User: A valine on the archaeal protein PylS lies where the CDR loops of my nanobody converge. What surrounds it?

PylS target: MSDLVSSNEKEIAGMLRSPSRHQLAALEEDLAAALIARGFIEVKTPAFVSVASLEKMTITPEHPLYKQVFMIDDKRCLRPMHAMNLYYVMRKLRDHTDGPVKIFEIGSCFRKESHSGSHLEEFTMLNLVELGPEGDATEALKDHIGAVMKVTGLEYTLVREESDVYVETLDVEIDGGEVASGAVGPHVLDNAHDIHEPWSGIGFGLERLLMIMNEKSTVKKTGRSLSYLNGAKIN

Starting nanobody: EVQLVESGGGLVQPGGSLTLSCAASGFNLSGLLRAWYRQAPGKKRELVAYIFPGGSPVYMKSVKGRFTISRDNAKNSVYLQMNSLRAEDTAVYYCAAIDVWKEKTYWGQGTLVTVSS

Model: That is target V188, numbering each chain sequentially rather than by an antibody scheme. It forms a helical patch with L189, N191 and A192, flanked by target segments E55 to L65 and S163 to Y166. Every structure and binding effect here comes from a computed prediction, not a measurement.

User: Taking the starting nanobody as the current lead, what does I98L do?

Model: With I98L, predicted binding is reduced. Binder I98, in CDR3, rests against target V188, and the leucine variant has no reliable placement. The two side chains match in size and hydrophobicity, so the position of the branch probably matters.

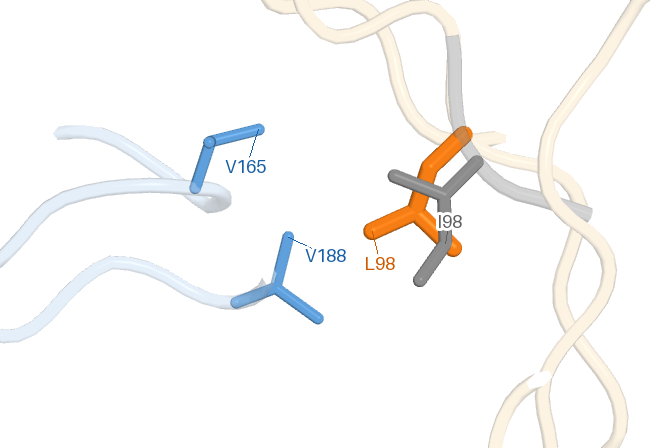
I98L beside target V165 and V188, with the old side chain gray, the new one orange and target residues blue. These views use one predicted model apiece and draw its polar contacts as dashes; the description keeps to bonds found in a majority of the models.

User: What about V100R?

Model: V100R is predicted to be deleterious. The CDR3 valine contacts target H187 and L189, whereas arginine leaves the binding mode uncertain. A long, charged side chain may fit poorly beside that leucine.

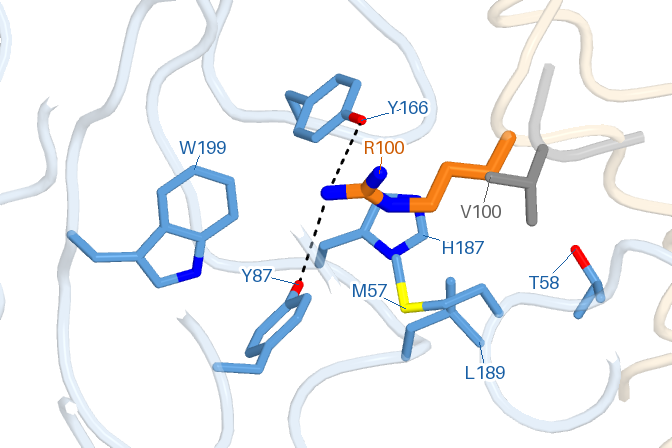
V100R among target residues including Y166, H187 and L189.

User: How does L33W fare?

Model: L33W reduces predicted binding. In CDR1, L33 lies against target T58 and V188. No dependable complex emerges with tryptophan, whose double ring may be too bulky there.

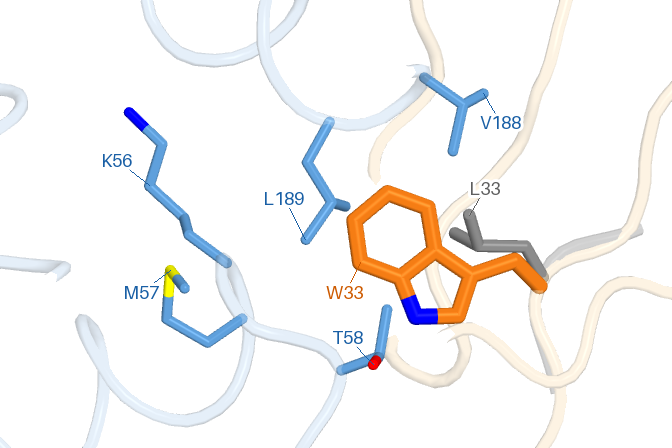
L33W laid onto the earlier design's pose, near target T58, V188 and L189.

User: And Y50S+P53L?

Model: Predicted binding is reduced for Y50S+P53L. In CDR2, Y50 hydrogen-bonds to the backbone of target V188 and A192 and leans on V188 and N191, while binder P53 meets target T60. The variant cannot be placed with confidence, and neither mutation can be blamed individually.

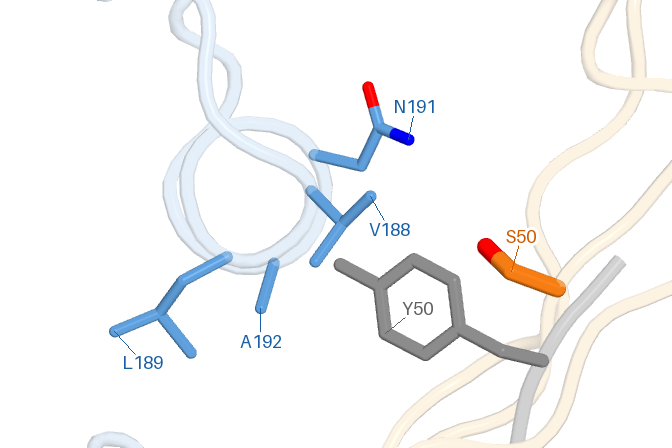
Y50S with target V188, L189, N191 and A192.

User: What happens with V100M?

Model: V100M is predicted to be deleterious. Valine's contacts with target H187 and L189 give way to an uncertain pose. Methionine is uncharged but long like arginine, which suggests that this position prefers a compact side chain.

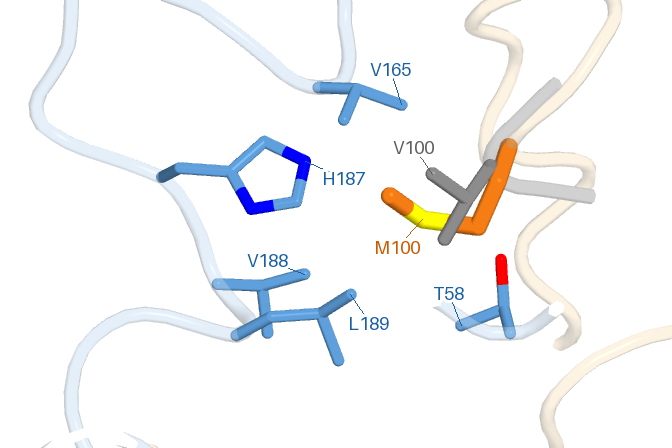
V100M near target H187, V188 and L189.

User: What does W101N do?

Model: W101N reduces predicted binding. This CDR3 tryptophan nestles among target M57, I59, H63 and M81, hydrogen-bonding to T58 and the M57 backbone. The variant has no reliable pose. Asparagine can form hydrogen bonds, but presumably cannot replace the broad nonpolar ring.

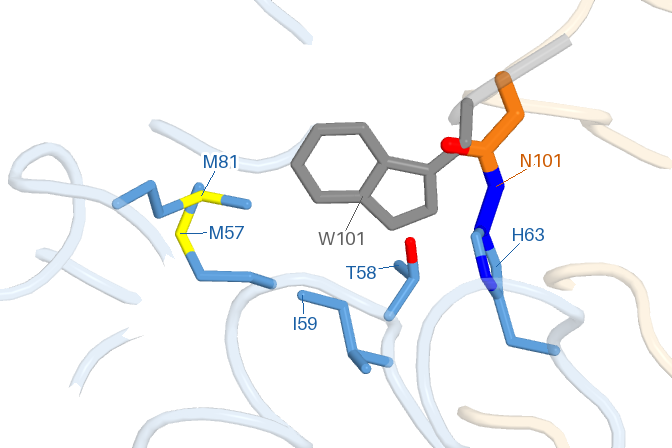
W101N with target M57, T58, I59, H63 and M81.

User: How about G31I?

Model: With G31I, predicted binding is greatly improved, and this variant becomes the current lead. The CDR1 glycine only grazes target T58, T60 and E62. Isoleucine settles against target E62 and H63, and binder W101 gains contact with target L65. The added side chain plausibly fills space that glycine leaves empty.

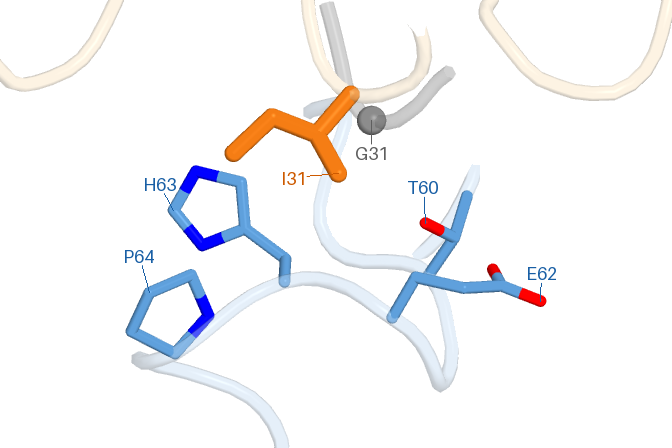
G31I beside target T60, E62, H63 and P64.

User: What comes of adding Y50D+T105K?

Model: Y50D+T105K is predicted to be beneficial, so both join G31I in the current lead. Aspartate gives up tyrosine's backbone hydrogen bonds and only brushes target V188 and N191. In CDR3, K105 keeps threonine's hydrogen bonds and packing with target D164.

Elsewhere, binder L47 and P53 gain contact with target N191 and T58 respectively, while binder M60 and V100 lose target N191 and H187. These shifts do not clearly explain the gain, and neither mutation can take the credit alone.

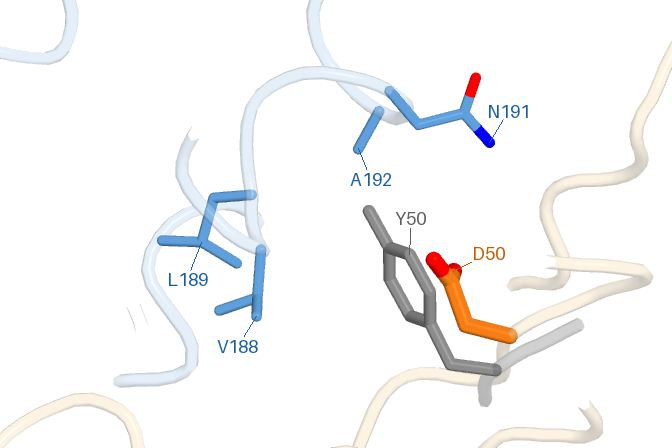
Y50D with target V188, L189, N191 and A192.

User: And I98R?

Model: I98R greatly reduces predicted binding. Isoleucine offers target V188 a nonpolar partner, while arginine yields no trustworthy placement. Its length and charge probably both sit badly at a position where even leucine is disfavored.

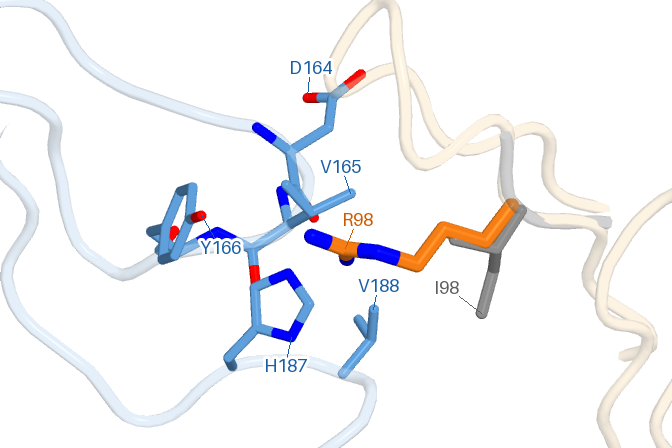
I98R laid onto the earlier design's pose, near target D164, V165 and V188.

User: How does D50F fare?

Model: D50F is predicted to be strongly beneficial, making the current lead G31I+Y50F+T105K relative to the start. Phenylalanine presses against target V188 and N191, which aspartate hardly reaches. Binder L33 gains contact with target T58 and L189, and binder M60 regains target N191, although the K105 backbone loses a hydrogen bond to target D164. A nonpolar ring seems to cover this patch better than a short, charged group.

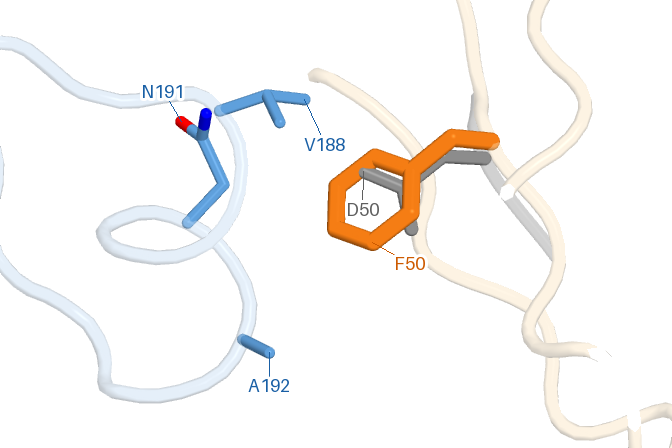
D50F beside target V188, N191 and A192.

User: What about F50Y?

Model: Predicted binding is greatly reduced by F50Y. Tyrosine hydrogen-bonds to the backbone of target V188 and A192 but loses phenylalanine's packing. Binder K105 regains its backbone hydrogen bond to target D164, while binder L33 and V100 lose target L189 and H187 respectively. Only a hydroxyl is added, so accommodating it may shift the interface, costing more in packing than the hydrogen bonds repay.

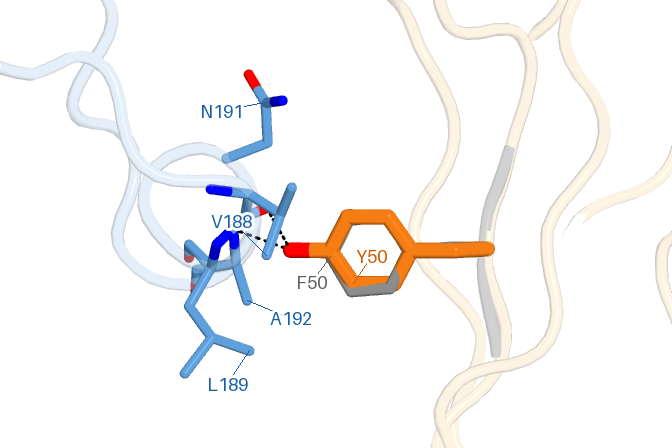
F50Y with target V188, L189, N191 and A192.

User: What does W101P do?

Model: W101P is predicted to be strongly deleterious. Proline still touches target H63 and L65, but loses M57, I59, M81 and tryptophan's hydrogen bonds. Binder L33 and F50 also lose target L189 and N191 respectively. Binder D99 gains a hydrogen bond to target H63 and binder V100 reaches target T58, apparently too little to replace the large ring.

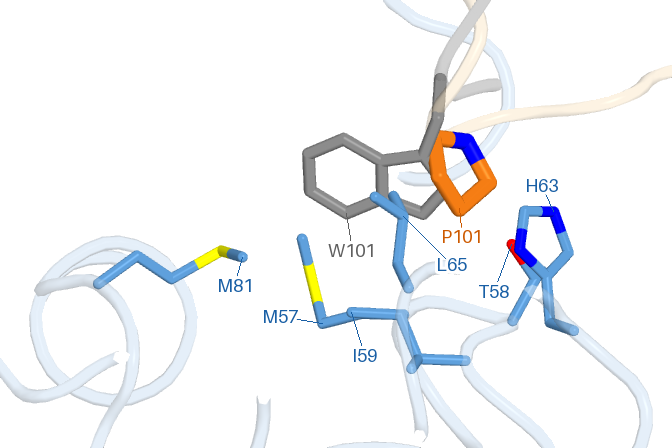
W101P among target residues including M57, H63, L65 and M81.

User: And F52H+E103N?

Model: F52H+E103N reduces predicted binding. In CDR2, F52 spans target K56, T58, L189 and A192, whereas histidine keeps only K56, adding a hydrogen bond to its backbone. In CDR3, E103 lies along target V165 and Y166, but asparagine retains only V165. Binder F50 picks up target L189 and A192. Lost packing at either mutated position could be responsible.

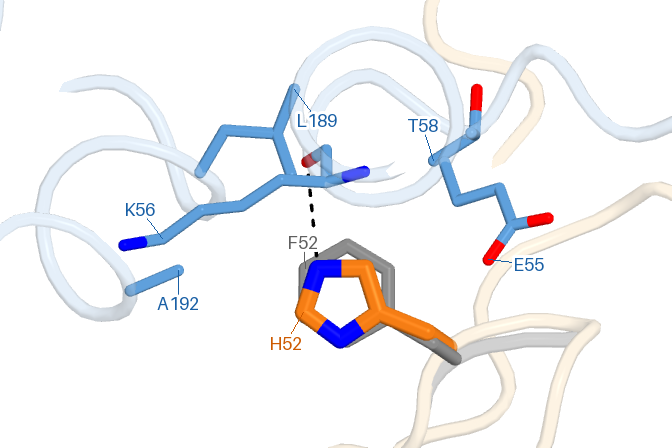
F52H near target K56, T58, L189 and A192.

User: What happens with I31H?

Model: For I31H, predicted binding is reduced. Histidine keeps isoleucine's contact with target E62 but not H63, and binder F50 loses target N191. Binder V100 gains target T58, and binder E103 hydrogen-bonds to target S163. A flat, polar ring may follow this loop less well than a branched aliphatic chain.

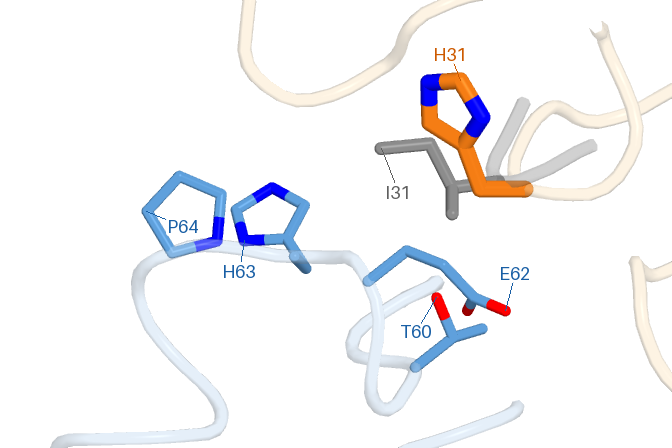
I31H beside target T60, E62, H63 and P64.

User: How about L33F?

Model: L33F is predicted to be strongly deleterious. Leucine sits against target T58 and L189 in the current lead, and phenylalanine leaves the pose unresolved. Together with L33W, this suggests too little room for an aromatic ring.

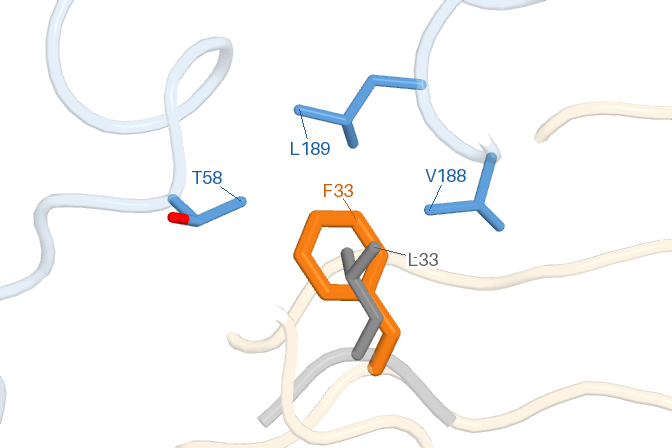
L33F with target T58, V188 and L189.

User: Which variant ranks highest, and what does this target want from a binder?

Model: The best overall is G31I+Y50F+T105K, with a confidently modelled interface and predicted binding greatly improved over the start.

Its sequence: EVQLVESGGGLVQPGGSLTLSCAASGFNLSILLRAWYRQAPGKKRELVAFIFPGGSPVYMKSVKGRFTISRDNAKNSVYLQMNSLRAEDTAVYYCAAIDVWKEKKYWGQGTLVTVSS

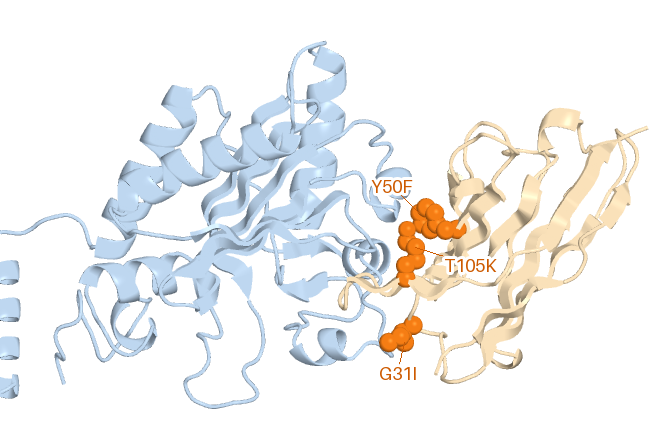
The whole final complex, with the target pale blue, the binder pale orange and side chains that differ from the start as orange spheres.

The predictions favor closely fitted nonpolar side chains. The clearest gains come from binder I31 against target E62 and H63, and binder F50 over target V188 and N191. They also favor keeping the large ring of binder W101 among target M57, I59 and M81, and the aliphatic binder residues L33, I98 and V100 around target H187 to L189. Support for binder F52, E103 and K105 is less direct, since each changes only alongside another mutation.

On the binder, they disfavor aromatic rings at 33, leucine or arginine at 98, long side chains at 100, small ones at 101, histidine at 31 and tyrosine in place of F50. At this site, trading packing for extra hydrogen bonds tends to reduce predicted binding.